The target is a Peptidase A2 domain-containing protein from the unclassified Parcubacteria group.

Target sequence: MIFPYRPYEVQPTPWFPEGIVYRPTIPVRVASAGRDTTVVSLVDTGADETVLPDFLVSYLGIETDTRKEATFRGIGGQPVHGVFGDVTLELQEGQRSYRWETTVAFISGPTVAVLGRHGFLDHFRATFDDVQRKLHLQFYHKPRRRRRSKTGMPDRPV

Starting nanobody, numbered sequentially along the chain: QVQLVESGGGLVQAGGSLRLSCAASGITFSNVVMGWYRQAPGKERELVAGIKLKDGFRYYADSVKGRFTISRDNAKNTVYLQMNSLKPEDTAVYYCAAFDLDPFDGGYWGQGTQVTVSS

All structures and binding effects here were computed rather than measured.

In trial 1, the binder carrying K52->F in CDR2 was predicted to bind far better than the starting design. The start could not be placed reliably on the target, so the lysine had no contacts to compare. The new ring sat against the target's helical F55, L56 and Y59, a hydrophobic patch that plausibly suited it better than a charged side chain. This became the reference, the best design so far and the basis for the next mutation.

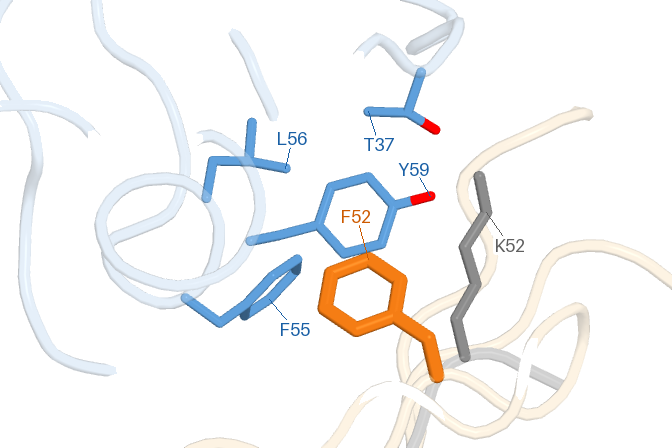
K52->F near target T37, F55, L56 and Y59, with the old side chain gray, the new one orange and the target's residues blue. Each close-up shows one of several predicted models, with close polar atoms joined by dashes; the text follows the consensus of the predictions, so the two can differ.

Trial 2, the Y59->F variant in CDR2, was predicted to bind less tightly than the reference and was dropped. Both rings lay against target F55 and S58, but elsewhere binder F52 lost target L56 and binder F104 lost target V40. The cost of removing the hydroxyl may therefore have been indirect.

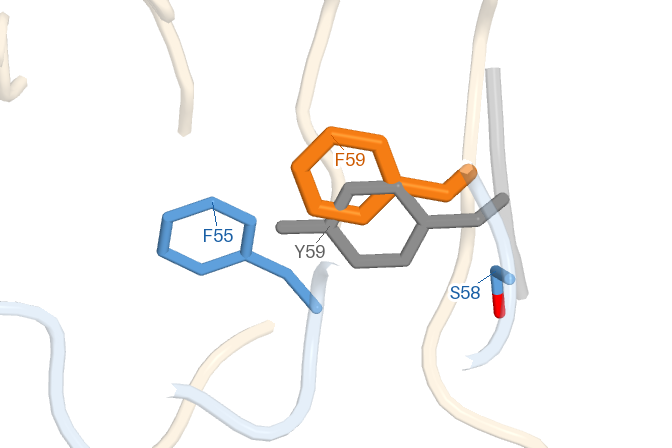
Binder Y59->F beside target F55 and S58.

With L101->I in CDR3, trial 3 was expected to underperform the reference by a wide margin. Leucine had touched target V39 and F55, with a backbone-to-backbone hydrogen bond to target V40. Isoleucine kept the V39 and V40 interactions but lost F55, and contacts shifted elsewhere too. Branching next to the backbone may have fitted poorly against the target's strand. Leucine stayed.

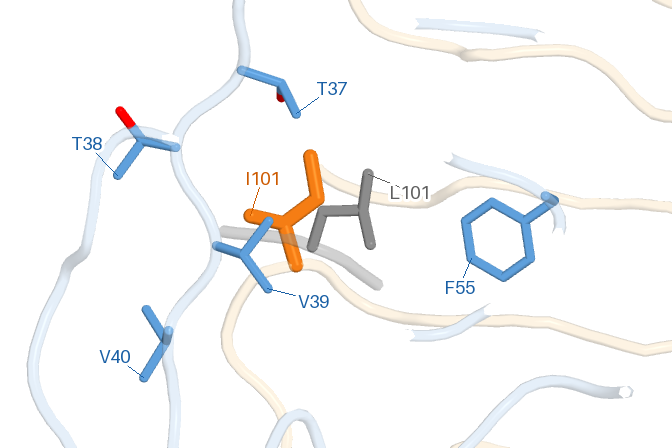
L101->I with target T37, T38, V39, V40 and F55.

In trial 4, L101->P made predicted binding weaker. Proline also kept target V39 and the backbone bond to V40 while losing F55. New contacts, including binder A97 against target P110, apparently did not make up for its shorter reach or stiffer backbone, and it was discarded.

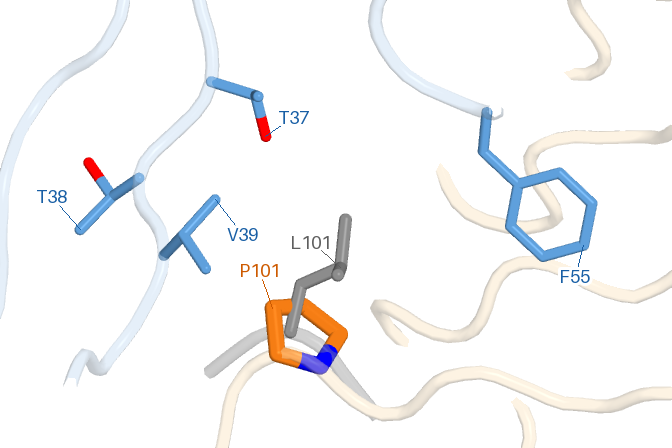
L101->P with target T37, T38, V39 and F55.

Carrying F104->G in CDR3, the trial 5 binder improved on the reference in predicted binding. Phenylalanine had nestled among target Y8, T25, V40, L42 and V112, whereas glycine only grazed Y8, V40 and V112. Binder N31 lost its hydrogen bond to target T38, but the backbones of binder R45 and P103 gained bonds to target S108 and Y8, respectively. Despite its contacts, the ring may have kept the loop from settling well. This became the reference.

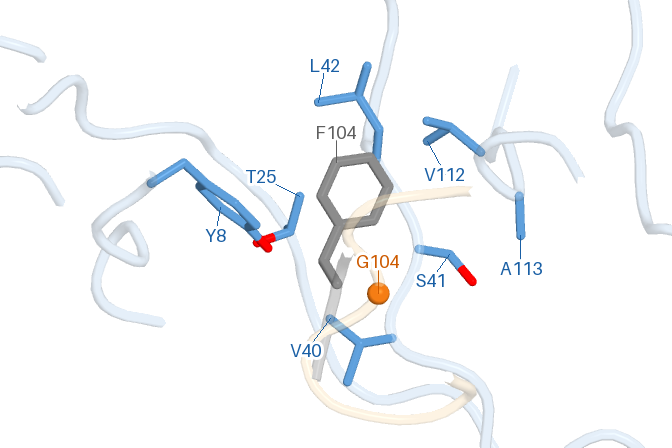
F104->G among target residues including Y8, T25, V40, L42 and V112.

Trial 6, the F57->W variant in CDR2, bound less tightly than the reference in the prediction. Phenylalanine had reached target R35, S58 and Y59, and tryptophan lost R35. Binder R45, L47 and Y59 also lost contacts, suggesting that the larger ring nudged the interface out of place. It was not kept.

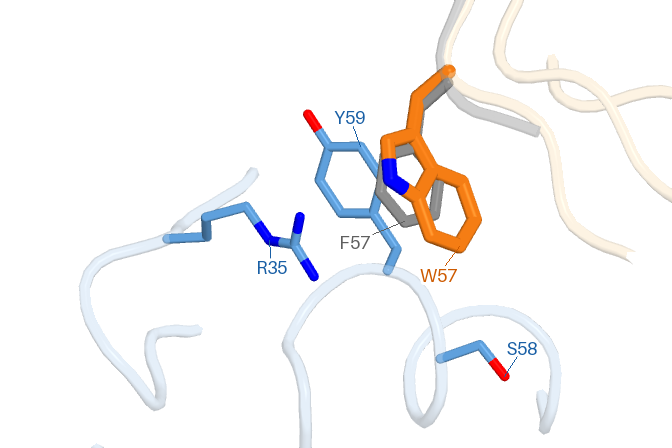
F57->W beside target R35, S58 and Y59.

With F99->L in CDR3, trial 7 was expected to track the reference closely. Leucine retained target P53, F55 and P110 but gave up V39 and T111. Binder Y59 and L101 lost target F55, while binder Y37 picked it up and hydrogen-bonded to the backbone of target G109. Gains and losses may have cancelled, and the reference stood.

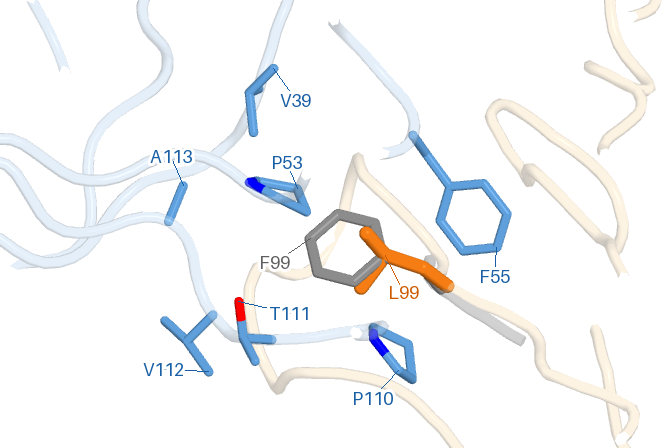
F99->L with target residues including V39, P53, F55, P110 and T111.

In trial 8, Y59->L made no real difference to predicted binding and was not adopted. Leucine met target F55 and S58 just as tyrosine had, so this binder position did not appear to require an aromatic ring.

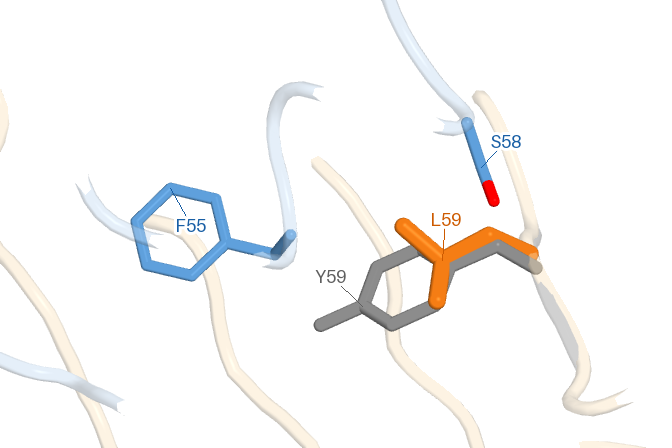
Binder Y59->L beside target F55 and S58.

Carrying F52->W, the trial 9 binder was predicted to bind worse than the reference. Tryptophan held target F55 and Y59 but lost L56, while binder L47 came away from target D54 and binder Y59 from target F55. The indole was probably too bulky for this patch, and phenylalanine stayed.

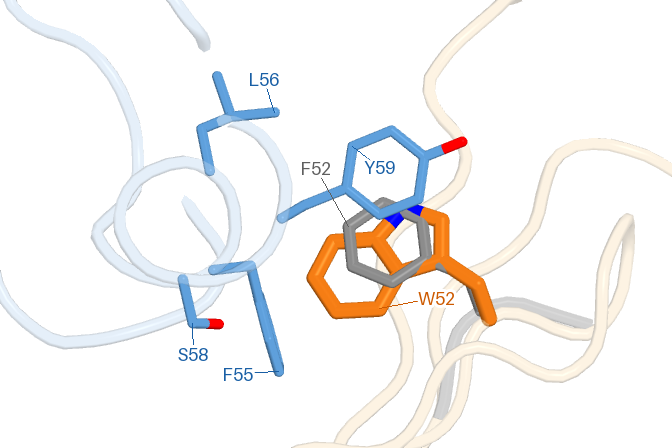
F52->W near target F55, L56, S58 and Y59.

Trial 10, the G104->R variant, was predicted to bind far less tightly than the reference. Glycine had lightly brushed target Y8, V40 and V112, and arginine brushed only Y8. The contacts alone did not explain so large a drop, though a long, charged side chain would be a poor match for these mostly hydrophobic surroundings. Glycine was retained.

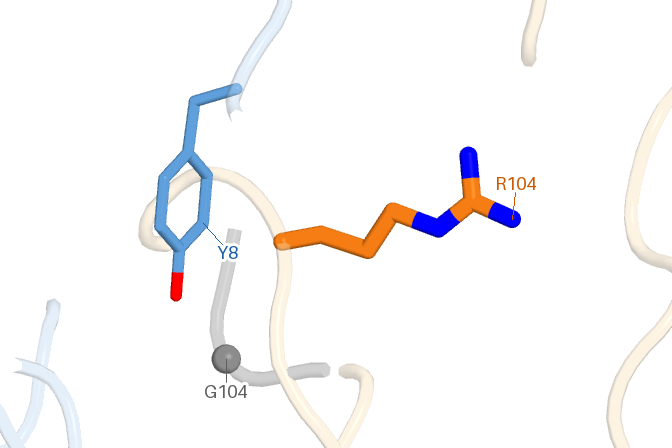
G104->R near target Y8, with the old binder laid onto the new pose.

With Y59->H included, trial 11 was expected to fall short of the reference. Histidine stayed against target S58 and hydrogen-bonded to it, but both it and binder L101 lost target F55. The polar contact seemed a poor trade for hydrophobic packing, and the mutation was dropped.

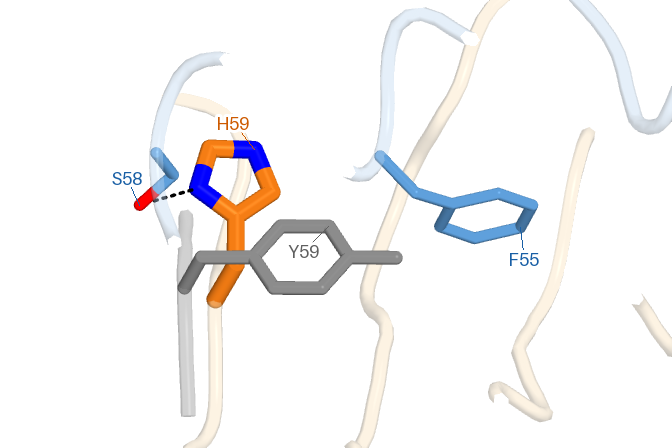
Binder Y59->H beside target F55 and S58.

In trial 12, P103->G in CDR3 made predicted binding stronger. Both residues made a backbone hydrogen bond to target Y8. Binder Y37 gained a bond to the backbone of target G109, yet binder L101 lost target F55, and binder D102 lost both target V40 and its salt bridge with target R6. These contacts did not readily explain the gain, though removing proline's constraint may have relaxed the loop. This became the reference.

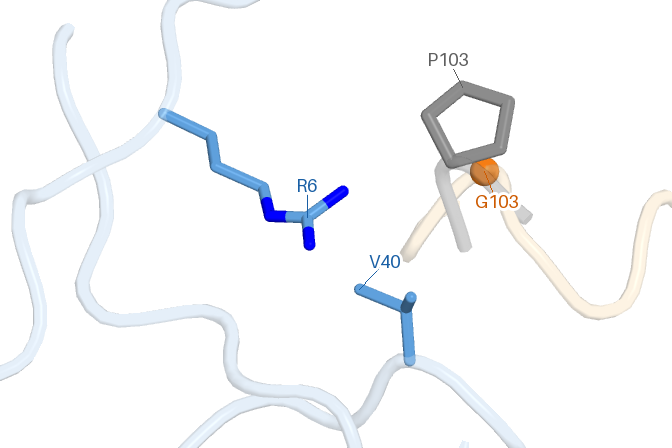
P103->G with target R6 and V40.

Carrying L101->S, the trial 13 binder had poorer predicted binding than the reference and was set aside. Serine preserved the backbone bond to target V40 but lost the packing against V39. Together with the isoleucine and proline results, this suggested that leucine's shape and hydrophobicity mattered in addition to the backbone pairing.

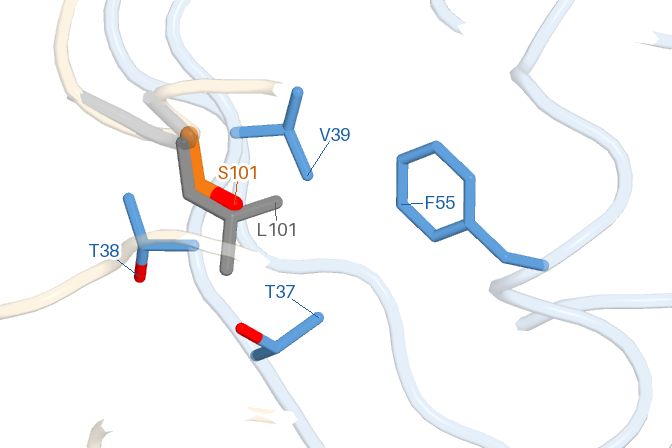
L101->S with target T37, T38, V39 and F55.

Trial 14, the A98->G variant in CDR3, was predicted to bind about as tightly as the reference. Either residue made only glancing contact with target P110, so the methyl group seemed to add little to the interface. Alanine stayed.

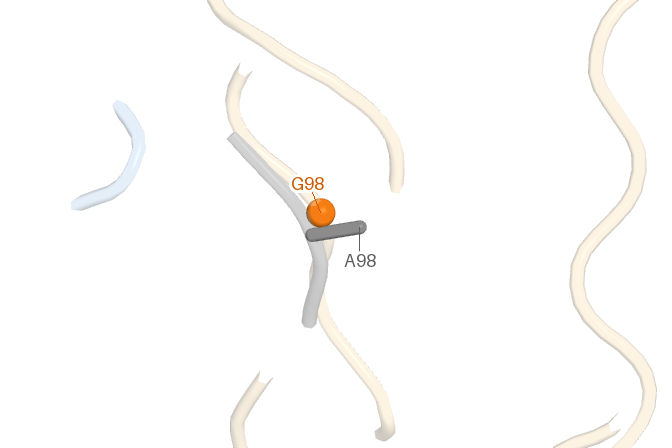
A98->G, with no target residue close enough to be drawn.

When F99->L was tried again in trial 15, now alongside G103, the binder was expected to stay level with the reference. Leucine kept target P53 and P110 but lost V39 and F55. Binder Y37 again picked up target F55, and binder N31 and G107 gained hydrogen bonds to the target's backbone, which may have compensated. Phenylalanine was retained.

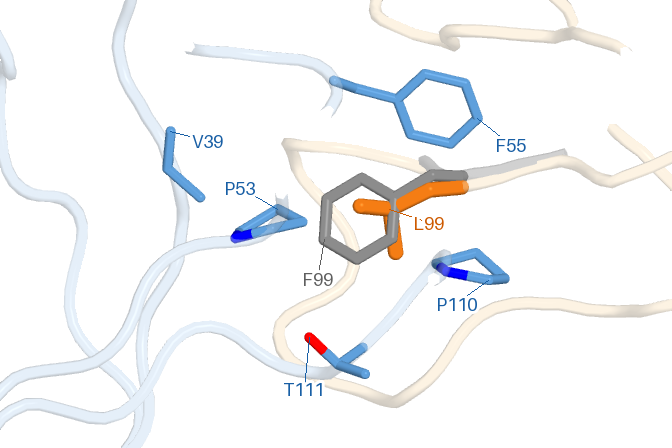
F99->L with target V39, P53, F55, P110 and T111.

In trial 16, F57->Y left predicted binding about the same and was not carried forward. Tyrosine kept target R35, S58 and Y59 and added hydrogen bonds to the backbone and side chain of S58. Those bonds may only have repaid the cost of taking polar groups away from water.

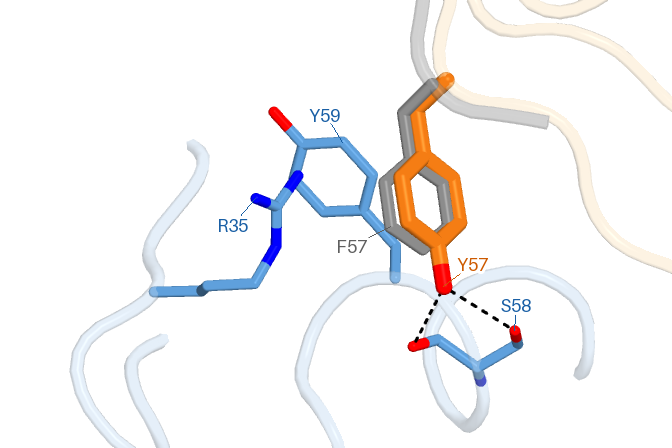
F57->Y beside target R35, S58 and Y59.

Carrying G107->Y in CDR3, the trial 17 binder was essentially unchanged from the reference in predicted binding. Glycine had scarcely reached target P110, while tyrosine lay against target F55, G109 and T111, and binder L101 regained target F55. However, binder Y37 and A97 lost target P110, and Y37 lost its bond to target G109. The ring seemed to exchange one set of contacts for another, and it was not kept.

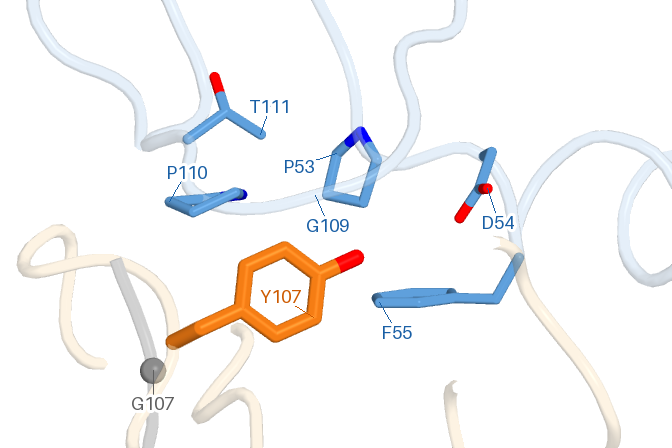
G107->Y near target residues including F55, G109, P110 and T111.

The best design overall came from trial 12 and combined K52->F, F104->G and P103->G. It had a confidently modelled interface and was predicted to bind far better than the start.

Final sequence: QVQLVESGGGLVQAGGSLRLSCAASGITFSNVVMGWYRQAPGKERELVAGIFLKDGFRYYADSVKGRFTISRDNAKNTVYLQMNSLKPEDTAVYYCAAFDLDGGDGGYWGQGTQVTVSS

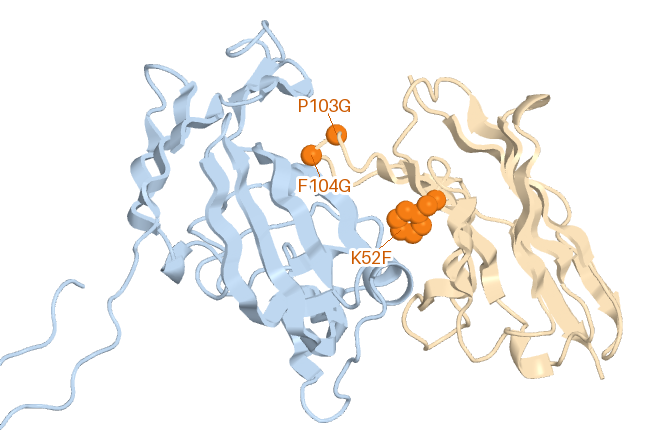
The whole final complex, with the target pale blue, the binder pale orange and the side chains that differ from the start as orange spheres.

Taken together, the predictions favored hydrophobic coverage of the target's helix around F55, L56 and Y59, with phenylalanine at binder position 52 doing better than lysine or tryptophan. Binder V33, L47, Y59 and F99 also gathered around target F55, while binder D55 formed a salt bridge with target R35, and binder Y37, A97 and W109 met the target's G109–P110 loop. On the binder, position 57 accepted phenylalanine or tyrosine, 59 tyrosine or leucine, and 99 phenylalanine or leucine. Further along CDR3, the predictions favored leucine at 101, against target V39 and backbone-bonded to target V40, and glycines at binder positions 103 and 104.

They disfavored tryptophan at binder positions 52 and 57, phenylalanine or histidine at 59, proline or serine at 101, and especially isoleucine at 101 and arginine at 104. Extra contacts alone did not reliably improve predicted binding: this target appeared to prefer well-sized hydrophobic side chains and a CDR3 loop with room to settle.